Designing a minibinder against synaptonemal complex central element protein 3

How does a small protein grip a long, helical surface where greasy side chains lie among charged ones? It has to shield the nonpolar parts from water without burying charges that have no partner. That is the problem posed by synaptonemal complex central element protein 3, approached here with a 75-residue minibinder. All structures and binding effects are computed rather than measured, so they may be mistaken.

Target sequence: MADSDPGERNYDNMLKMLSDLNKDLEKLLEVMEKISVQATWMAYDMVVMRTNPTLAESMHRLEDAFLNCKEEMEKNWQELLTETKHKQ

Starting binder: SSDLSEEEKEEKWEKLDELGKKLIQIVDDLFEVLFDVQFADPEESDEEVLKKAIEKINELKDKFKEIIEEIKEVL

Modelled complex:
């Protein structure tokens, strides 16, 4: 029965772990890009609507989006830390 | 990857924790840009207010990317 070399198996595990970490980092970048696009659109709307009384409702929706973004970013960050700990 | 001493592992975790906090702080900074738009000087033109906001948003995106690169170096 042929078993792989322990050194070769460790190398393969390291490659998979690095791929998973890279994937998590890409998620963080995607979250930032999405919220940045929302912020850009909101800046356009806010400049046009500076005297409009409905701005407060728009600000509430935006605040919720930022809170959701922070929660998602923290979750992805904690997953990355967990994956890094298992590497050790 | 190489085996790390106990001190090296601790320094790595401390650096990662610091970088992670910086990432999350950028989201707060981004929201602050919009707060600045809302309370911008009424005498400032819409074009000037928007230009400053977009420039700051782009600066924060770039800073975020730089922090990601620092994380890659630690990992």
């Amino acid at each position: 029965m042929a078993d792989s070399d322990p050194g070769e198996r460790n190398y393969d595990n390291m490659l998979k772990m690095l791929s998973d970490l890279n994937k998590d980092l890409e998620k963080l970048l995607e979250v930032m890009e999405k919220i940045s696009v929302q912020a850009t659109w909101m800046a356009y709307d806010m400049v046009v609507m500076r005297t409009n009384p409905t701005l407060a409702e728009s600000m509430h929706r935006l605040e919720d989006a930022f809170l959701n973004c922070k929660e998602e970013m923290e979750k992805n960050w904690q997953e990355l830390l967990t994956e890094t700990k298992h590497k050790q | 990857s190489s085996d790390l001493s106990e001190e090296e592992k601790e320094e790595k975790w401390e650096k990662l924790d610091e970088l992670g906090k910086k990432l999350i702080q950028i989201v707060d900074d981004l929201f602050e840009v919009l707060f600045d738009v809302q309370f911008a000087d009424p005498e400032e033109s819409d074009e000037e207010v928007l230009k400053k906001a977009i420039e700051k948003i782009n600066e924060l995106k770039d800073k975020f990317k730089e922090i990601i690169e620092e994380i890659k170096e630690v990992l």

Each candidate makes substitutions in the current lead, initially the starting binder, and is compared with it.

1. Binder Leu16, in the first helix, rests against target Trp77 and Leu81. Would L16F change how it binds? Prediction: Yes, it binds far more weakly, and the substitution is dropped. No reliable bound structure emerges. The larger, rigid ring may not fit the space that leucine occupies.

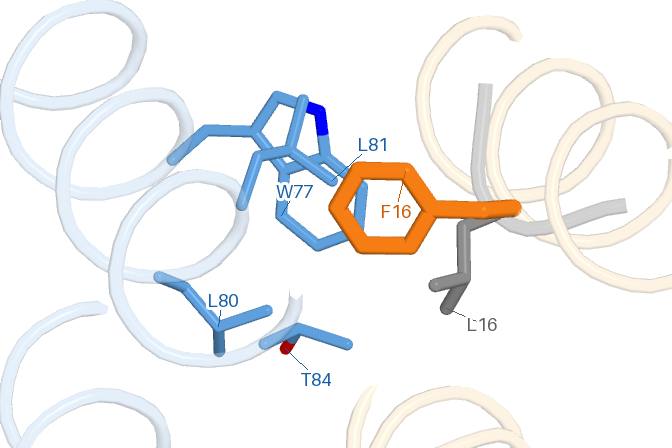
L16F is overlaid near target Trp77, Leu80, Leu81 and Thr84, with the old side chain gray, the new one orange and target residues blue. Throughout, dashed lines are the polar contacts of just the one model drawn; some don't hold up in repeat predictions, and the text doesn't count them.

2. In the binder's second helix, Val49 touches target Val47, while Ile67 has no lasting contact with the target. If we swap in V49I/I67T, does the binder hold on any differently? Prediction: Yes, its hold loosens, so the current lead stays. The candidate's placement is uncertain. Threonine is more polar than isoleucine and less suited to helices, so it might unsettle the binder itself, but the substitutions are not tested apart.

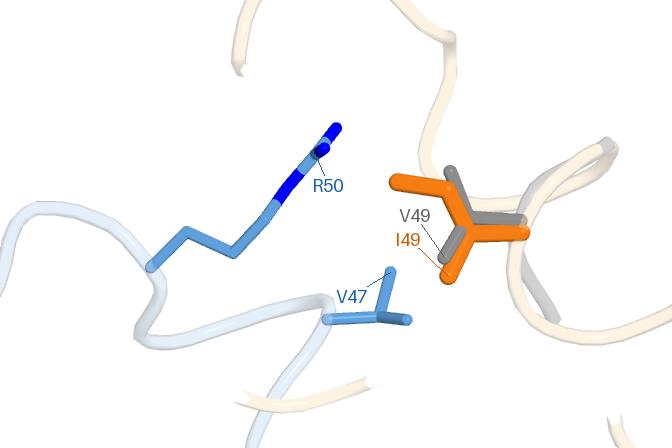
An overlay shows V49I beside target Val47 and Arg50.

3. In the binder's first helix, Leu23 grazes target Leu28, Met73 and Trp77, and binder Asp28 forms a salt bridge with target Lys70. Would L23V/D28E make a stronger or weaker binder? Prediction: Weaker, and it is set aside. There is no dependable structure to inspect. Glutamate keeps the charge but extends its reach, while valine removes bulk and favors helices less; either could be the cost.

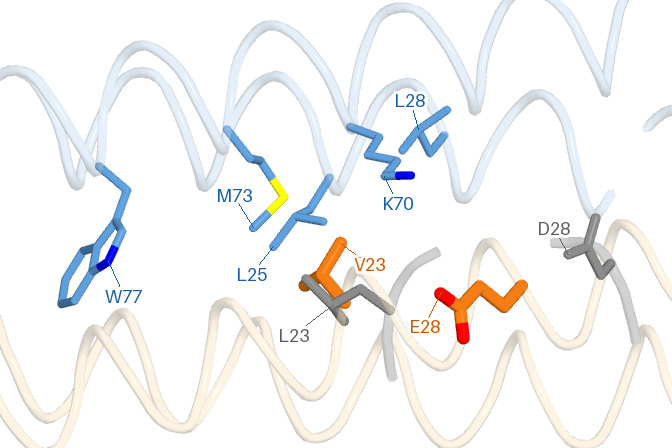
L23V/D28E is shown with target Leu25, Leu28, Lys70, Met73 and Trp77.

4. Binder Trp13, early in the first helix, lies against target Leu81, Thr84 and Lys85, and Asp41 in the binder's loop brushes target Arg50. Would W13Y/D41S bind any differently from the current lead? Prediction: No, essentially the same, and it is not adopted. Tyr13 loses target Leu81 but still touches Thr84 and Lys85 and hydrogen bonds to their backbone. Ser41 remains marginal, and binder Phe31 loses target Leu62. The new hydrogen bonds may offset the lost packing.

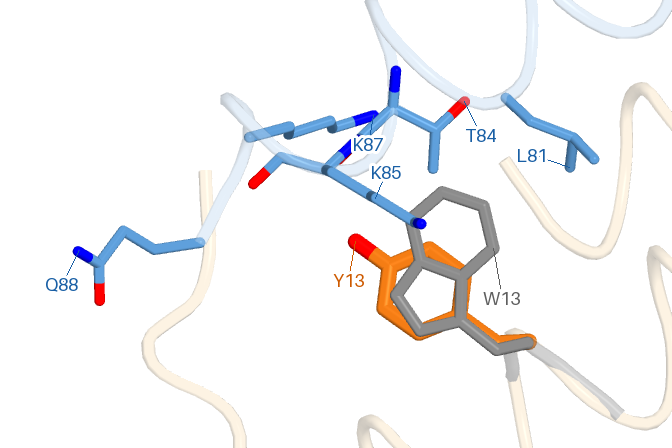
W13Y is shown among target Leu81, Thr84, Lys85, Lys87 and Gln88.

5. Binder Glu14, in the first helix, makes no consistent contact with the target. With E14L swapped in, does the grip change? Prediction: Yes, it weakens, and the current lead stands. The candidate cannot be placed with confidence, and the contacts do not explain the loss.

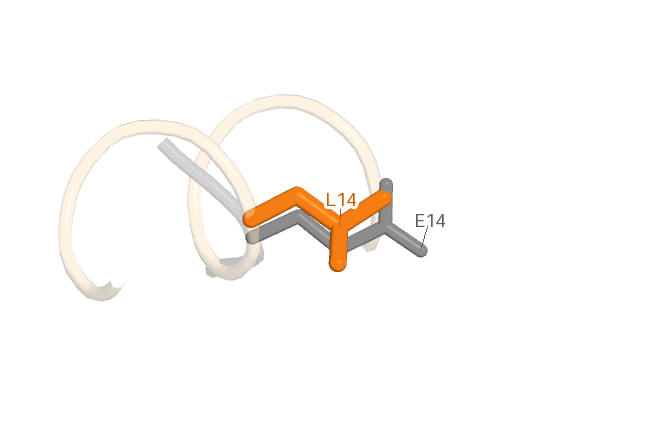
An overlay shows E14L, with no target residue near enough to draw.

6. Binder Glu14 has no steady partner, Asp28 pairs with target Lys70, and binder Val49 meets target Val47. Would you call E14L/D28F/V49I a stronger or weaker binder? Prediction: Stronger, and it becomes the current lead. Phe28 gives up the salt bridge and nestles against target Phe66, Cys69, Lys70 and Met73. Binder Leu14 still has no steady partner, and Ile49 keeps the contact valine had.

Elsewhere, binder Glu10, Trp13 and Asp17 gain contacts with target Lys85, Gln88 and Trp77 respectively, while binder Leu16, Ile26 and Val27 lose some packing. A ring covering a largely nonpolar patch is a plausible source of the gain, though D28F is not tested alone.

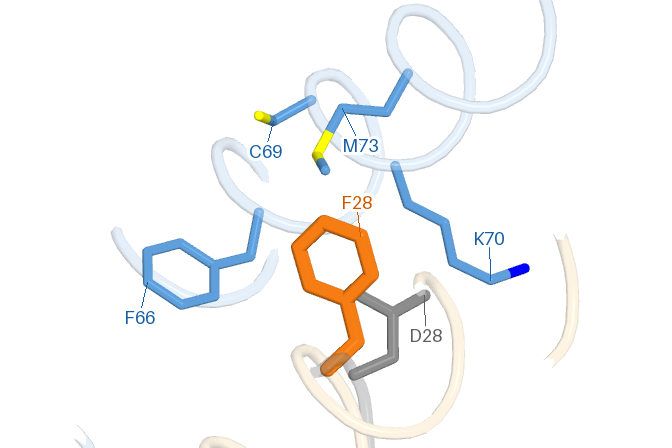
An overlay shows D28F with target Phe66, Cys69, Lys70 and Met73.

7. Binder Trp13 now touches target Leu81, Thr84, Lys85 and Gln88. Would W13R alter binding? Prediction: Yes, it binds more weakly, so tryptophan stays. Arg13 retains only target Leu81 and Lys85, and binder Phe28 trades target Cys69 and Met73 for Leu67. Since tyrosine is tolerated in candidate 4, this position probably prefers an aromatic face to a flexible, positive chain beside a lysine.

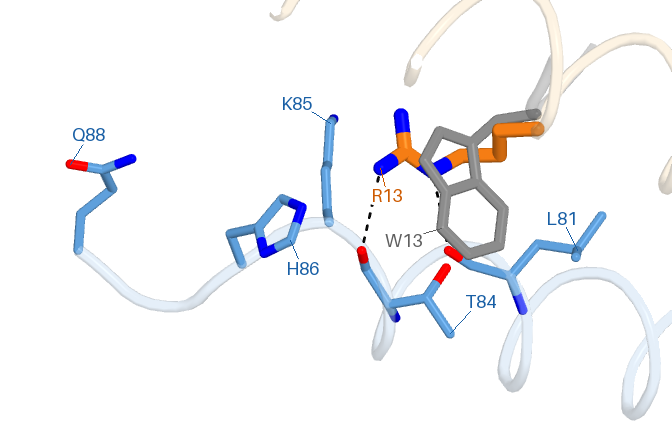
W13R is shown near target Leu81, Thr84, Lys85, His86 and Gln88.

8. In the first helix, binder Phe31 contacts target Met59, Leu62, Glu63 and Phe66, and binder Gln38 touches target Arg50, Leu55 and Met59, hydrogen bonding to the arginine's backbone. In the second, binder Asp46 touches target Val47 and forms a salt bridge with Arg50. Does F31I/Q38V/D46L hold on any differently? Prediction: Not really, and the current lead remains. Ile31 keeps only target Phe66, and Leu46 only target Val47. Val38 loses the hydrogen bond and sits against target Met46, Leu55 and Met59. Either the new nonpolar contact compensates or the lost interactions contribute little.

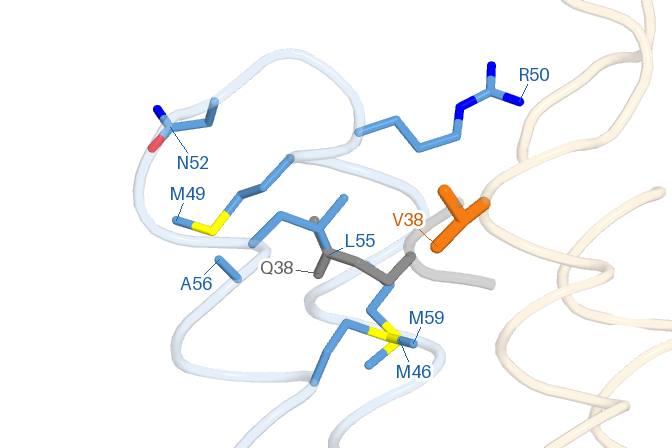
Q38V is shown with target residues including Met46, Arg50, Leu55 and Met59.

9. Along the first helix, binder Glu10 forms a salt bridge with target Lys85, binder Glu32 lies near the like charge of target Glu63, and binder Leu34 fits against target Ala39, Met42, Ala43 and Met46. Is E10L/E32D/L34F stronger or weaker? Prediction: Weaker, and it is discarded. Leu10 loses the salt bridge, Asp32 still faces a negative charge, and Phe34 reaches no new partners. Binder Trp13 and Leu30 lose some packing, although Lys61 and Lys65 gain contacts. The missing charge pair or crowding by the ring could be responsible.

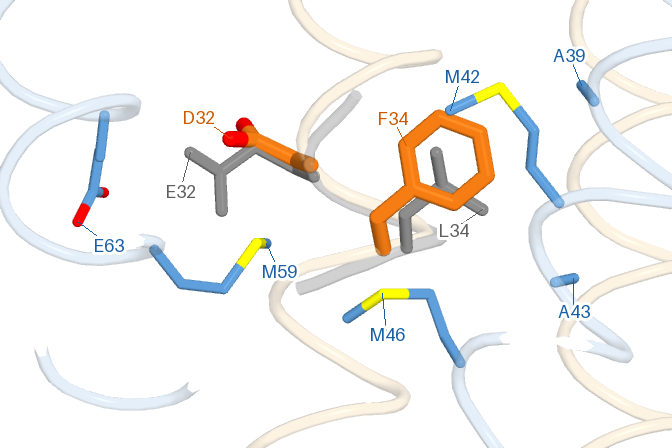
L34F and E32D are shown with target Ala39, Met42, Ala43, Met46, Met59 and Glu63.

10. Binder Gly20, in the first helix, just reaches target Trp77, and the binder's terminal Leu75 leans on target Leu21. Would G20V/L75V bind any differently? Prediction: Yes, far more weakly, and neither substitution is kept. No trustworthy arrangement of the complex results. Valine might crowd the tryptophan where glycine leaves room, or fall short at the terminus where leucine reaches.

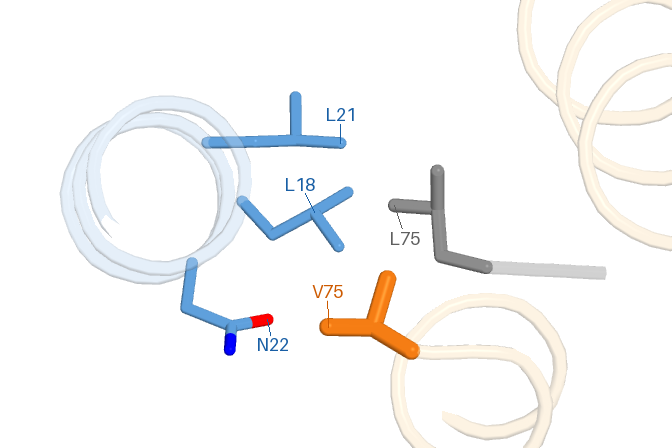
L75V is shown beside target Leu18, Leu21 and Asn22.

11. In the first helix, binder Lys21 lightly touches target Trp77 and Gln78, and binder Phe39 rests on target Ala56 and His60. If we swap in K21R/F39S, does the hold change? Prediction: Yes, it is far weaker, and the current lead is retained. The bound position is unresolved. Replacing a large ring with a small polar group seems more disruptive than exchanging positive residues, but the effects cannot be separated.

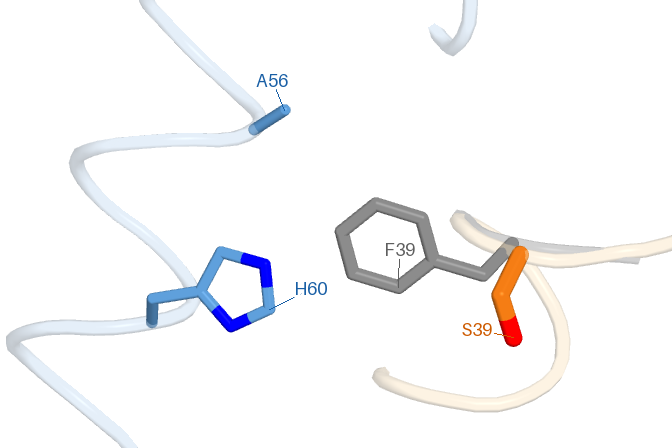
An overlay shows F39S near target Ala56 and His60.

12. Binder Gln38 touches target Arg50, Leu55 and Met59, while Ile54, in the binder's second helix, lies against target Thr40 and Tyr44. Would Q38S/I54T be a stronger or weaker binder? Prediction: Neither; it is comparable and is not carried forward. Both smaller side chains only skim the target, and the hydrogen bond to the backbone of target Arg50 disappears. Apparently neither original side chain is essential.

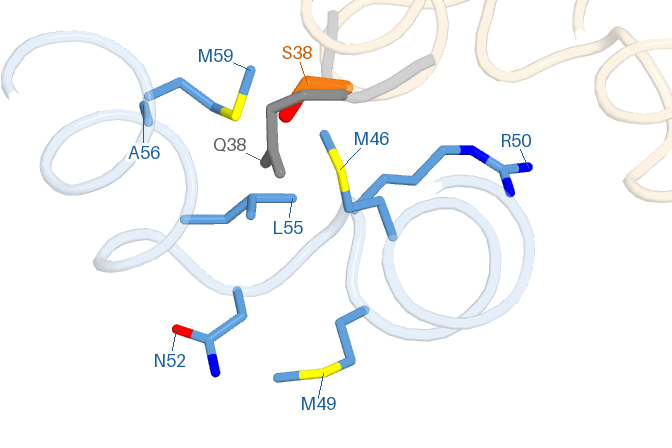
Q38S is shown with target residues including Met46, Arg50, Leu55 and Met59.

13. Binder Asp17, in the first helix, touches target Leu81 and uses its own backbone to hydrogen bond with target Trp77. Would D17L change binding? Prediction: Yes, it binds more strongly and becomes the current lead. Leu17 keeps the hydrogen bond and covers target Leu80, Leu81 and Thr84. Binder Leu14, Lys21 and Glu32 gain packing, while Glu10 loses its salt bridge and Trp13 parts from target Leu81 and Lys85. Leucine likely suits this greasy patch because, unlike aspartate, it pays little to shed water.

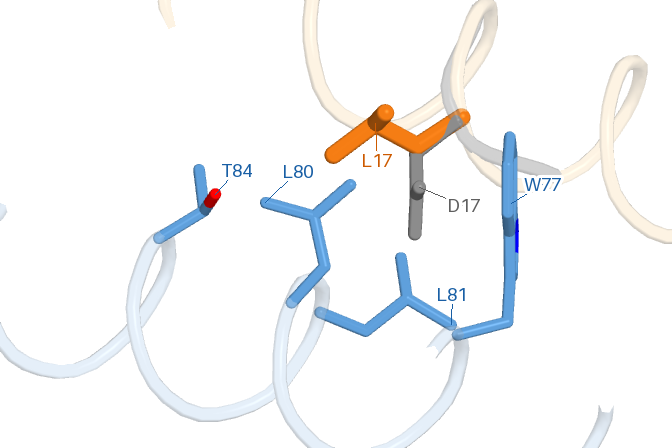
An overlay shows D17L with target Trp77, Leu80, Leu81 and Thr84.

14. Binder Phe28 spans target Phe66, Cys69, Lys70 and Met73. With F28I, does the binder hold on any differently? Prediction: Yes, its grip is far weaker, so phenylalanine stays. Ile28 still touches target Phe66 and Lys70 but misses Cys69 and Met73. This single substitution suggests that hydrophobicity alone is insufficient here, and that the ring's reach and flat shape matter.

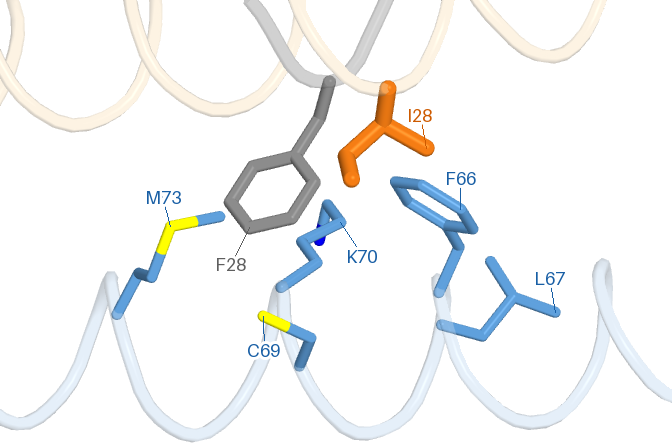
F28I is shown among target Phe66, Leu67, Cys69, Lys70 and Met73.

15. Binder Glu10 now touches target Gln88, and binder Gln38 meets target Arg50 and Met59, still hydrogen bonding to the arginine's backbone. Would you call E10N/Q38F stronger or weaker? Prediction: Stronger, and it takes over as the current lead. Asn10 hardly reaches the target, but Phe38 settles among target Met46, Met49, Arg50, Leu55, Ala56 and Met59. The backbones of binder Val37, Phe38 and Ala40 hydrogen bond to target Arg50, which loses its salt bridge with binder Asp46. Binder Ile49 also leaves target Val47.

The ring probably fills this methionine-rich pocket more fully than glutamine, valine or serine, although a contribution from E10N cannot be excluded.

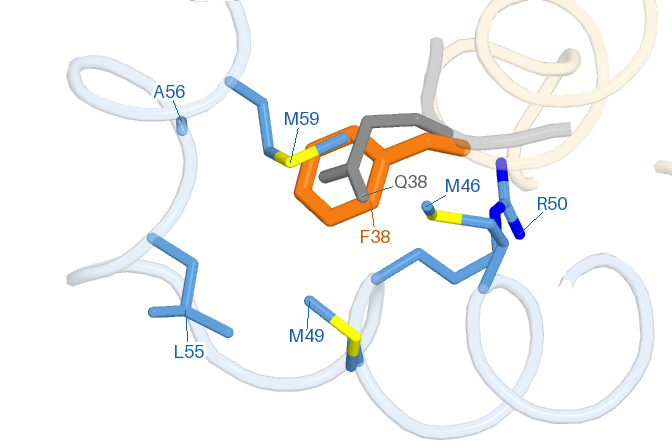
Q38F is shown with target Met46, Met49, Arg50, Leu55, Ala56 and Met59.

16. Binder Ile24, midway along the first helix, sits against target Trp77. Would I24Q bind any differently? Prediction: No, essentially the same, and isoleucine is kept. Gln24 touches target Met73 and Trp77 and hydrogen bonds to the latter. However, binder Leu17 loses its own bond to that tryptophan, and binder Trp13 and Phe64 lose some packing. The gains and losses seem to cancel.

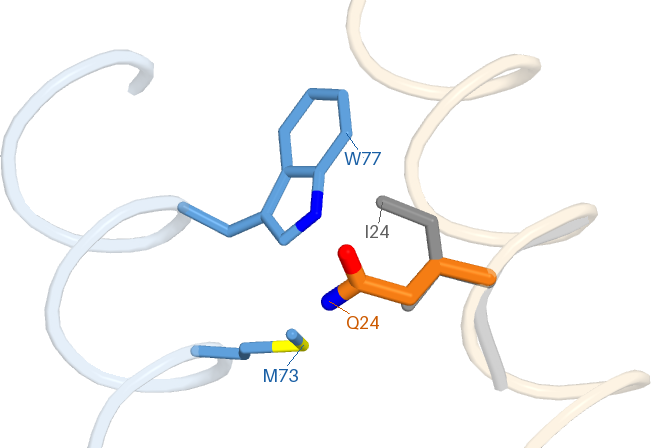
I24Q is shown beside target Met73 and Trp77.

The best design overall is candidate 15. It carries E10N/E14L/D17L/D28F/Q38F/V49I and is predicted to bind far better than the starting binder, with a confidently modelled interface.

Final binder: SSDLSEEEKNEKWLKLLELGKKLIQIVFDLFEVLFDVFFADPEESDEEILKKAIEKINELKDKFKEIIEEIKEVL

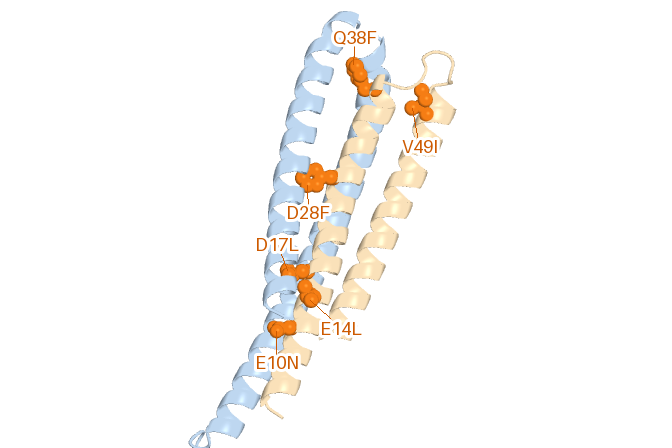
The final complex shows the target in pale blue, the binder in pale orange and side chains that differ from the start as orange spheres.

What does this target want? The predictions favor nonpolar side chains shaped to successive patches along its length. On the binder's first helix, that means leucine at 17 against target Leu80 and Leu81, phenylalanine at 28 across target Phe66, Cys69 and Met73, and probably phenylalanine at 38 among target Met46, Met49 and Met59. They also favor an aromatic residue at binder position 13 and, less certainly, keeping Phe39.

In the final model, binder Leu30, Leu34 and Phe35 extend this surface, as do Leu50, Phe64 and Ile68 on the second helix. Salt bridges join binder Asp29 and Glu32 to target Lys70, and binder Lys61 and Lys72 to target Glu33 and Glu26 respectively. None of these is tested individually. Binder positions 24, 31, 46 and 54 appear tolerant of the substitutions tried.

The predictions argue against arginine at binder position 13, phenylalanine at 16 and isoleucine at 28. Combined substitutions also suggest caution about adding bulk at 20 or 34, or trimming 23, 39 or 75. Greasiness alone is not enough: each side chain needs the size and shape of the patch it covers.